Side-chain substitutions in a minibinder for a Synechococcus L,D-transpeptidase

Target, an L,D-transpeptidase (possibly one domain of it) from an unclassified Synechococcus: MGQTGRKAARWAVHPMACAMAWAFTLMAGAGASARLAPGGVGHPSPRQDAVFTLKRGPRLLPATGDPVWQLQLDVPGQRSRSFEALVGRASRQGADRHQLGSQAPLPPGRYRLTDISAIEPDDPVELGRVLWIGLEPQFPTARLGLGIHHDPSAGLGPESGTDGCIGLIRGDDLLRLAALLEDSGTRNLVVIQ

Starting binder, 63 residues: MFKDFDFINEEDLKKVKSADELYDLFEKKAKEKGGVSDTEFFKDFLQFLKEKAPDRYKKFLDK

Here is the predicted structure of the unmutated complex.
């Protein structure tokens, strides 16, 4: 029956769970993540893999003081793409990036891209709209529930920035990024700084 | 299955002028279907665009 859509998973979402919502998403993403590096044999064909990186830039948003980060995707044979993001809270940039709950930017290192998920209507509004791109650290850290999403509050007031995720300033950049990542088979992100 | 995107007709696609409007159409239709929270829904949407509106898909990516 096409009209009786699949019941949405019941999430334990409430105001105090905002700081812990990423842990819940990570658990669900781990269960749904079946994406592996291409199971290709180590054949000798020369090719260049996509390069996907996050780096803090020098610009600050004038109203809120958030540093603007650059999320860059370089797919062989295509022009370079860059997307502006906020990462962590402006006042928490110097906090311990490995500490859960710090609201600091996610730590430097390699991350595996896990799931591209729809954001449900009852998810926290701070996650923005439509899509979540999950990130799994490939290194030891206490940080949980990391991902790429839209930051609808970017530059607009005290809710500007994220709890540590990568929050794209423009919502349409998120859908474009997700399409580019899926089309290119990009599976890793390196947070440089 | 996201052959269910058949509910997005050519008239709706002709009205879409920007990536933001495409995003709004996608979100609206997803909510009408009761919300789908997995990667397969997004992949099916991309496949739908590639098949039914390839010029708009290319323009969307090239912005």
């Amino acid at each position: 029956m096409g009209q009786t859509g699949r019941k949405a998973a019941r999430w334990a979402v409430h105001p105090m769970a905002c700081a812990m919502a990423w842990a819940f998403t990570l658990m669900a993403g781990a269960g749904a993540s079946a994406r592996l590096a291409p199971g290709g044999v180590g054949h000798p064909s020369p090719r260049q893999d996509a390069v996907f990186t996050l780096k803090r830039g020098p610009r600050l948003l004038p109203a809120t003081g958030d540093p603007v980060w650059q999320l860059q995707l370089d797919v062989p044979g295509q022009r370079s793409r860059s997307f502006e993001a906020l990462v962590g809270r402006a006042s928490r940039q110097g906090a311990d990036r490995h500490q859960l709950g710090s609201q600091a930017p996610l730590p430097p290192g390699r991350y595996r891209l896990t799931d591209i998920s729809a954001i449900e209507p009852d998810d926290p509004v701070e996650l923005g709209r439509v899509l979540w791109i999950g990130l799994e650290p490939q290194f030891p850290t206490a940080r949980l529930g990391l991902g790429i999403h839209h930051d609808p509050s970017a530059g607009l007031g005290p809710e500007s920035g994220t709890d540590g995720c990568i929050g794209l300033i423009r919502g349409d950049d998120l859908l474009r990024l997700a399409a580019l990542l899926e089309d290119s088979g990009t599976r890793n992100l390196v947070v440089i700084q | 299955m996201f052959k269910d995107f058949d509910f997005i007709n050519e008239e709706d696609l002709k009205k879409v002028k920007s990536a933001d409007e495409l995003y709004d159409l996608f979100e609206k239709k997803a909510k009408e279907k009761g919300g789908v929270s997995d990667t397969e829904f997004f992949k099916d949407f991309l496949q739908f665009l590639k098949e039914k509106a390839p010029d708009r898909y290319k323009k969307f990516l090239d912005k």

The site on the target comprised a helical face from G171 to D183, strand residues including R81, I116, A118 and L131, and loops carrying R79, E120, R129 and V130. The starting binder met it with helices 2, 3 and 4 and its C-terminal tail. All structures and binding changes here were computed, and none was measured. Each mutant was compared with the baseline, meaning the best design up to that point.

The thing to know about F42->I is that it was predicted to weaken the interaction with the target. The binder's F42, on helix 3, had rested against a nonpolar patch formed by the target's I116, L131, L175, A178 and A179. The mutant could not be placed reliably, so its contacts were unknown. Isoleucine is hydrophobic too, but shorter and branched near the backbone, and probably covered the patch less well.

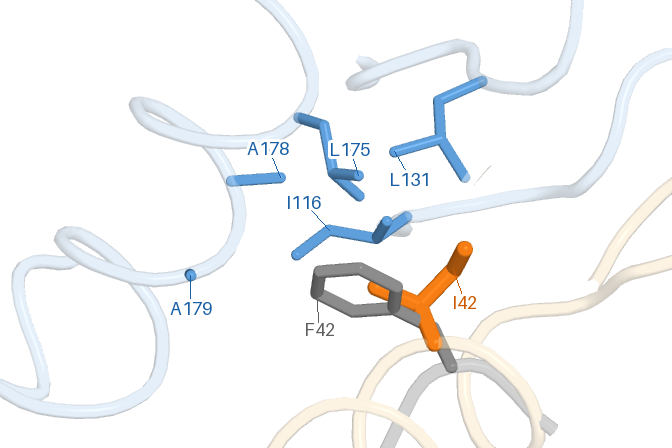
F42->I overlaid on the baseline pose by target I116, L131, L175, A178 and A179, with the old side chain gray, the new one orange and target residues blue. The close-ups each come from a single predicted structure, whose polar contacts are dashed; the text goes by what most predictions agree on, which may be fewer bonds.

Next came D62->F, and the result was a looser predicted binder than the baseline. In the binder's tail, D62 had formed a salt bridge with the target's R81 and a backbone hydrogen bond to R79. No dependable pose emerged for the mutant. Losing a negative charge beside two arginines was the likely cost.

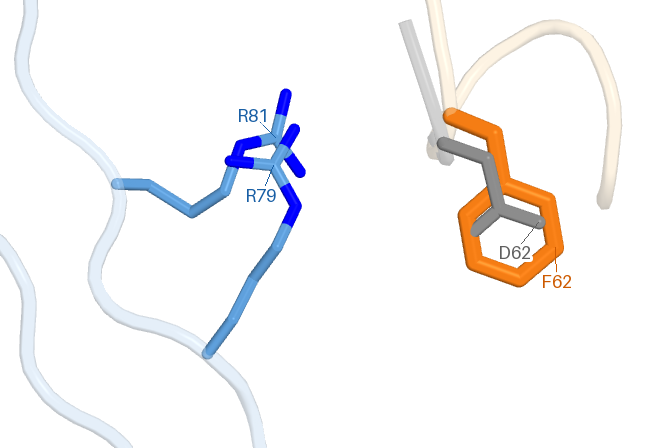
D62->F with target R79 and R81.

The modelled interaction between the target and the F42->M mutant suffered. Methionine offered a flexible nonpolar chain to the patch around the target's I116, L131 and L175, but its placement was uncertain. Together with the isoleucine result, this suggested that the patch wanted the size and flat shape of a ring as well as hydrophobicity.

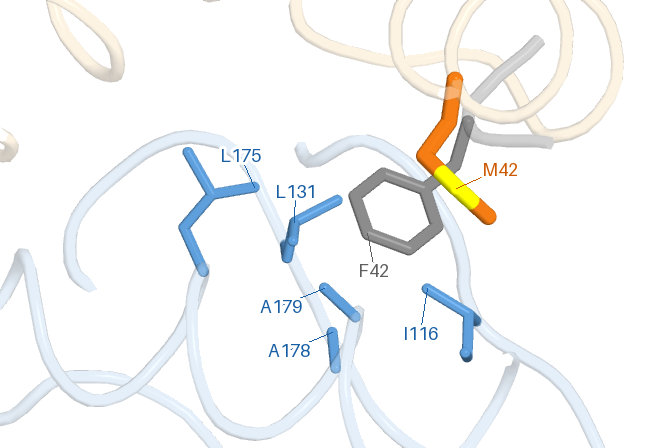
F42->M overlaid on the baseline pose by target I116, L131, L175, A178 and A179.

The Y23->R/F42->Y/F60->L mutant showed poorer predicted binding. The binder's Y23, on helix 2, had lain against the target's R129, V130 and L175, and F60, on helix 4, against L175 and R176. Arginine might have been repelled by R129, and tyrosine might have pushed a hydroxyl into the nonpolar patch. With three substitutions and no trustworthy pose, none could be singled out.

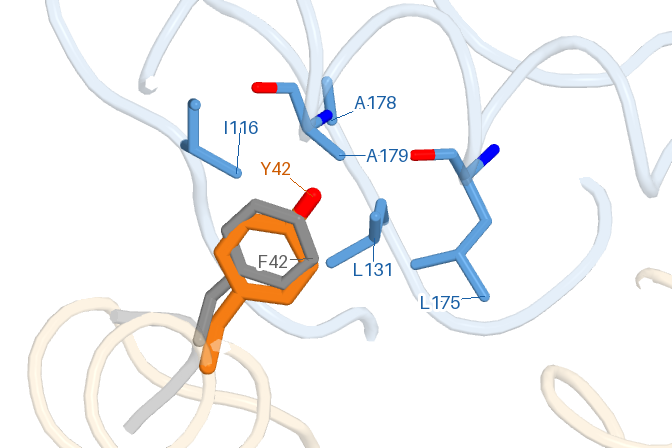
F42->Y overlaid on the baseline pose by target I116, L131, L175, A178 and A179.

With F42->Y/K50->R/F60->L, computed binding to the target was diminished. The binder's K50, on helix 3, had paired with the target's D183, and arginine preserved the charge needed for that. The pose was again unresolved. This mutant shared two substitutions with the previous one, so their effects remained entangled.

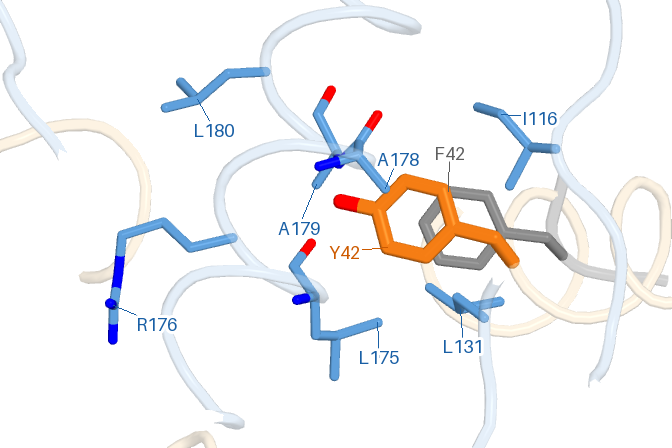
F42->Y overlaid on the baseline pose by target I116, L131, L175, R176, A178, A179 and L180.

For Y23->F/D38->G/T39->S, the prediction was that the interaction stayed about the same. The binder's F23 kept the target's V130 and L175 but let go of R129, as did the binder's D24, which had formed a salt bridge there. On helix 3, position 38 only grazed the target's strand before and after, while S39 touched the target's D115 in place of T39's hydrogen bonds to I116. The lost contacts were apparently dispensable or offset, and the baseline was kept.

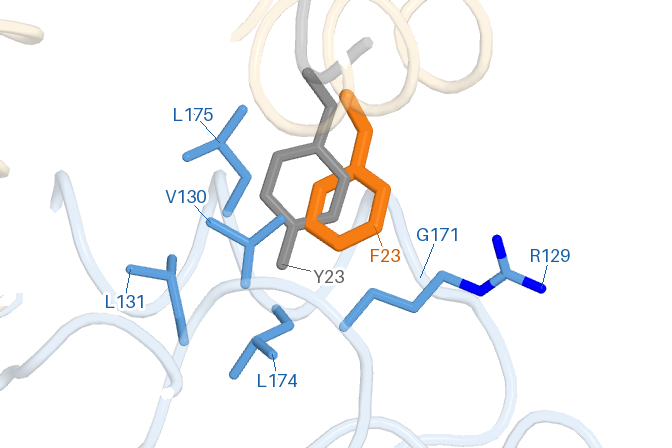
Y23->F with target R129, V130, L131, G171, L174 and L175.

When A19->K/Y23->F/K63->Y was evaluated, it came out as a looser predicted binder. The binder's A19, on helix 2, had sat against the target's D172, and the terminal K63 had formed a salt bridge with that same aspartate. The mutant had no clear pose. Since F23 had just been tolerated in another combination, suspicion fell on crowding by K19 or the loss of K63's charge, though neither was isolated.

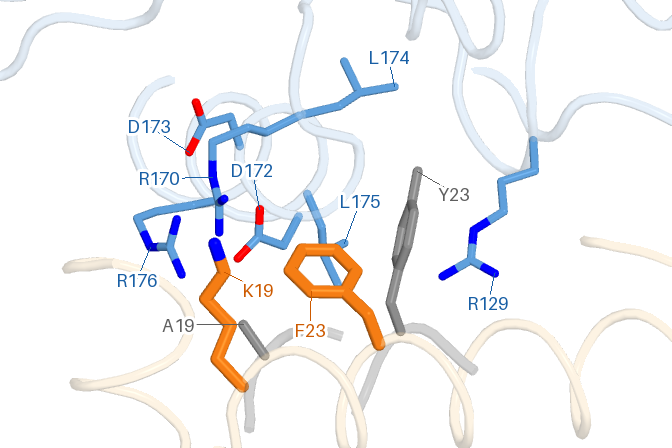
Y23->F and A19->K overlaid on the baseline pose by target R129, R170 and D172 through R176.

The predicted interaction between the target and the F60->L mutant benefited. Like the ring before it, the binder's L60 contacted the target's L175 and R176, and it also reached A179. The binder shifted, gaining a backbone hydrogen bond from its S37 to the target's A118, while its tail lost those to R79. The smaller side chain may have let it settle better against the target's helix. This became the baseline, and it made F42->Y the stronger suspect in the two earlier mutants that also carried L60.

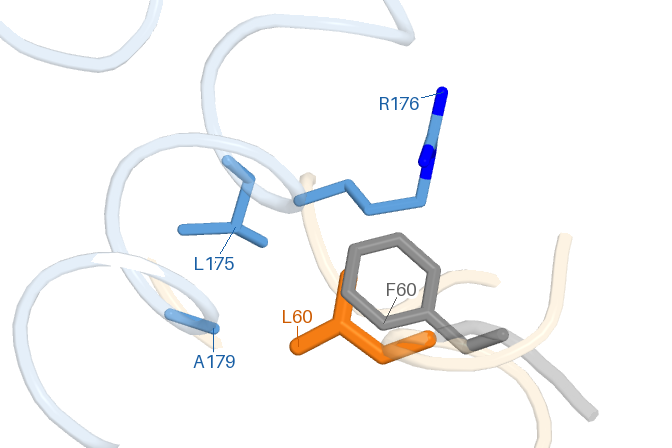
F60->L with target L175, R176 and A179.

The Y23->W mutant showed better computed binding. In the shifted pose, the binder's Y23 had touched the target's A118, V130, L131 and L175. Tryptophan stayed against A118, L131 and L175 and hydrogen-bonded to the backbone of V130. The pose moved again, bringing the binder's F45 onto L175 and breaking the salt bridge from its D24 to R129. A broad ring with an NH donor plausibly suited this mix of nonpolar side chains and exposed backbone. W23 was carried forward.

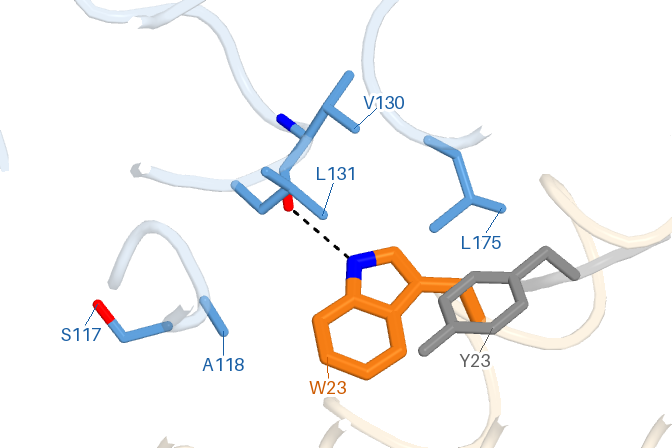
Y23->W with target S117, A118, V130, L131 and L175.

With K31->R/D38->N/T39->E, predicted binding was enhanced. The binder's D38 had only brushed the target, whereas N38 hydrogen-bonded to the target's E120 and paired backbone to backbone with A118. On helix 2, R31 made only light contact where K31 had bonded to I119 and E120. E39 gave up T39's hydrogen bonds to I116 and sat near the like-charged D115. Replacing an acid with an amide beside E120 looked the most helpful, but that was an inference, and all three entered the baseline together.

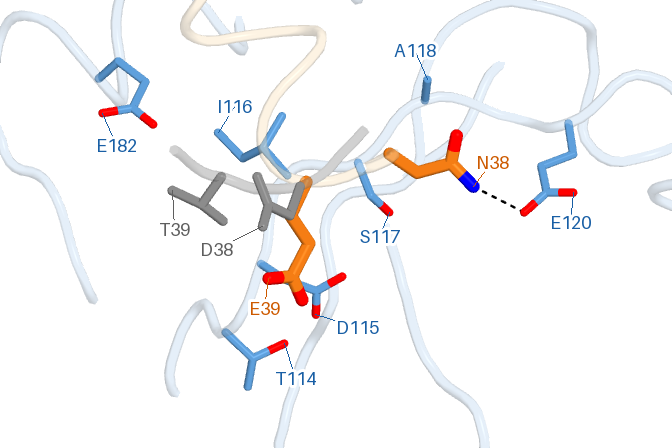
D38->N and T39->E with target T114 through A118, E120 and E182.

K63->D was predicted to weaken the interaction. By then the binder's K63 was paired with the target's D183. Aspartate lost that salt bridge and made a backbone hydrogen bond to R79, while the neighboring binder residue D62 lost its salt bridge to R79 and its backbone bond to R81. Reversing the charge seemed to unsettle the whole tail.

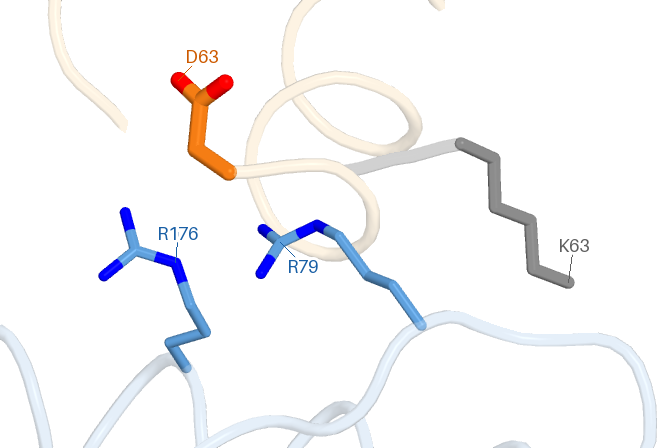
K63->D with target R79 and R176, the old binder overlaid on the new pose.

L60->D was evaluated next, and gave a far looser predicted binder. The binder's L60 had nestled among the target's L175, R176 and A179, and the mutant could not be positioned with any certainty. Although R176 offered an opposite charge, burying a carboxylate against leucine and alanine probably cost much more than it could return.

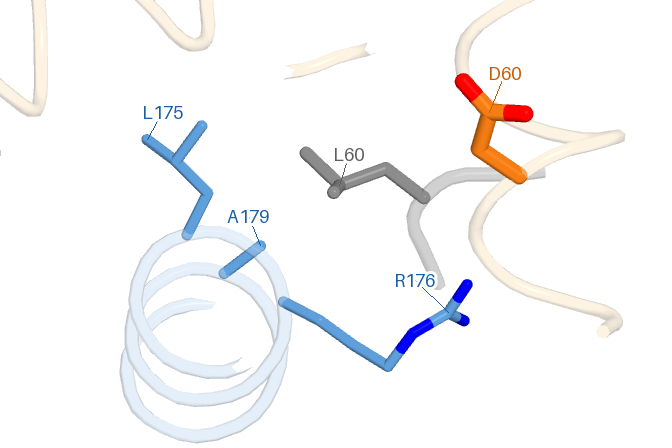
L60->D overlaid on the baseline pose by target L175, R176 and A179.

The modelled interaction between the target and the E39->S mutant suffered. Serine removed the like-charge pairing with the target's D115 and only skimmed D115 and I116. The binder moved, and its N38 lost the backbone bond to A118, although its R31 gained a salt bridge to E120. These contacts did not clearly explain the result, but relieving an apparent repulsion was evidently no guarantee of improvement.

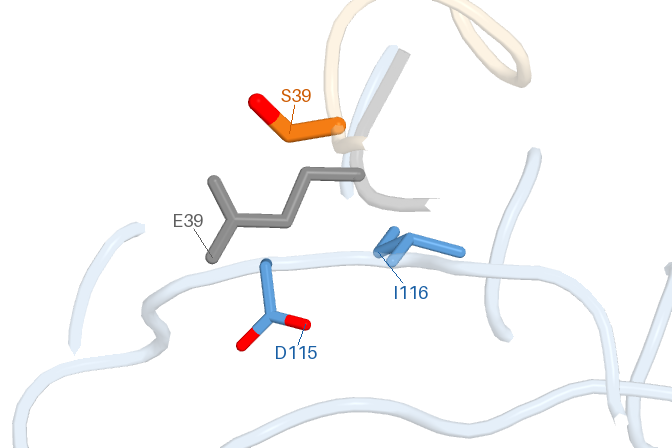
E39->S with target D115 and I116, the old binder overlaid on the new pose.

The A19->L mutant showed better predicted binding. The binder's alanine had scarcely reached the target's L175, while leucine lay against both L175 and D172. The binder's W23 gained a hydrogen bond to the backbone of R129, and its L60 slipped off L175. Leucine probably filled spare room at the edge of the nonpolar patch, and it joined the baseline.

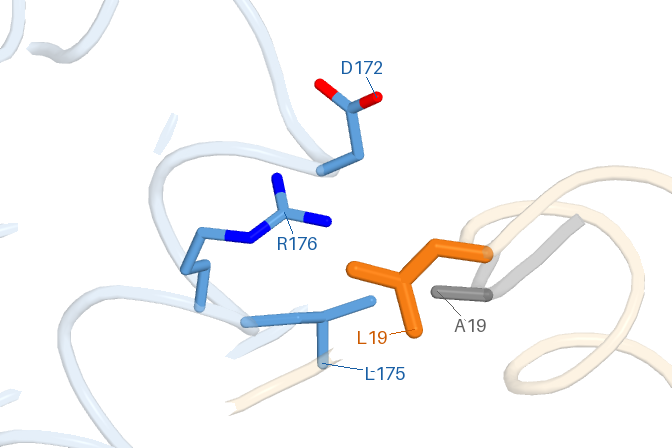
A19->L with target D172, L175 and R176.

With K15->S/D20->V/D62->F, computed binding was diminished. Position 15, on the binder's helix 1, had no lasting target contact either way. On helix 2, V20 removed a like-charge pairing with the target's D172 and touched G171, D172 and L175. F62, however, lost the salt bridge to R79 and the backbone bonds to R79 and R81. Since D62->F had also hurt alone, it was the likeliest cause, leaving the merit of V20 unknown.

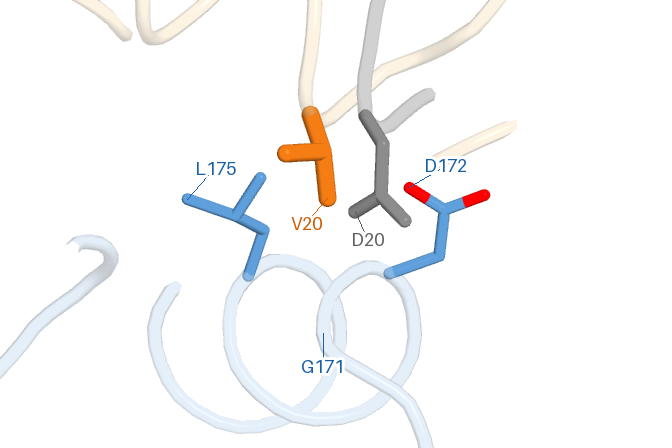
D20->V with target G171, D172 and L175.

The thing to know about L19->F/F42->Y/K43->Q is that it was predicted to weaken the interaction greatly. The binder took up a different pose. Its Y42 left the patch around the target's I116 and L131 for V130, G171 and D172, and its F19 moved from D172 and L175 to A179. K43, on helix 3, had been in faint contact with E182, whereas Q43 bonded to the backbone of R129. Every mutant containing Y42 had fared worse, consistent with a poorly tolerated hydroxyl, but it was never tested alone.

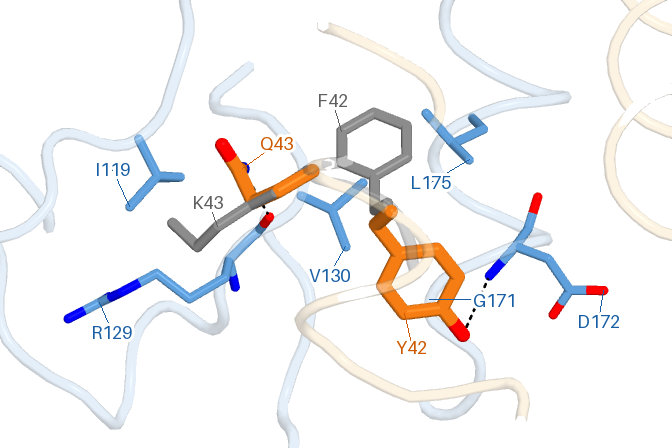
F42->Y and K43->Q with target I119, R129, V130, G171, D172 and L175, the old binder overlaid on the new pose.

The best design overall carried A19->L/Y23->W/K31->R/D38->N/T39->E/F60->L. It had a confidently modelled interface and was predicted to bind far better than the start.

Final binder: MFKDFDFINEEDLKKVKSLDELWDLFEKKAREKGGVSNEEFFKDFLQFLKEKAPDRYKKLLDK

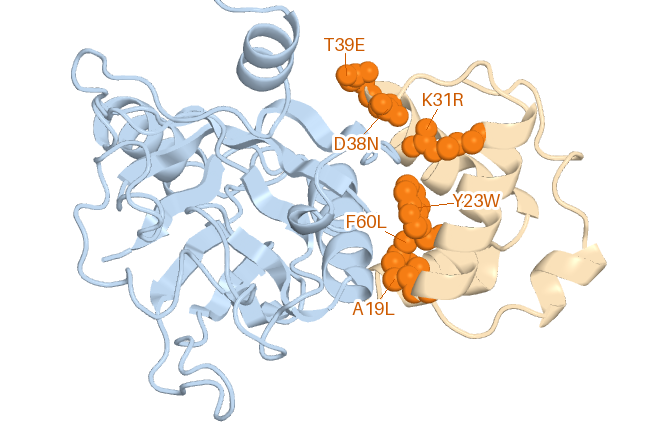
The whole final complex, with the target pale blue, the binder pale orange and side chains differing from the start as orange spheres.

The predictions favored a nonpolar core with well-matched shapes. That meant phenylalanine at binder position 42 against the target's I116, L131, A178 and A179, tryptophan at 23 against V130, L131 and L175, and leucines at 19 and 60 along the target's helix. The binder's F41, L46 and L61 added nonpolar contact but were never varied. Around that core, the predictions favored an acid at 62 for the target's R79 and R81, and lysine at 63 for D183. N38 beside the target's A118 and E120 was supported only as part of a set with R31 and E39.

The predictions went against isoleucine or methionine at 42, phenylalanine at 62, aspartate at 63, serine in place of E39 and, most strongly among single substitutions, aspartate in the nonpolar seat at 60. Tyrosine at 42 also looked worth avoiding, though that evidence came only from combinations.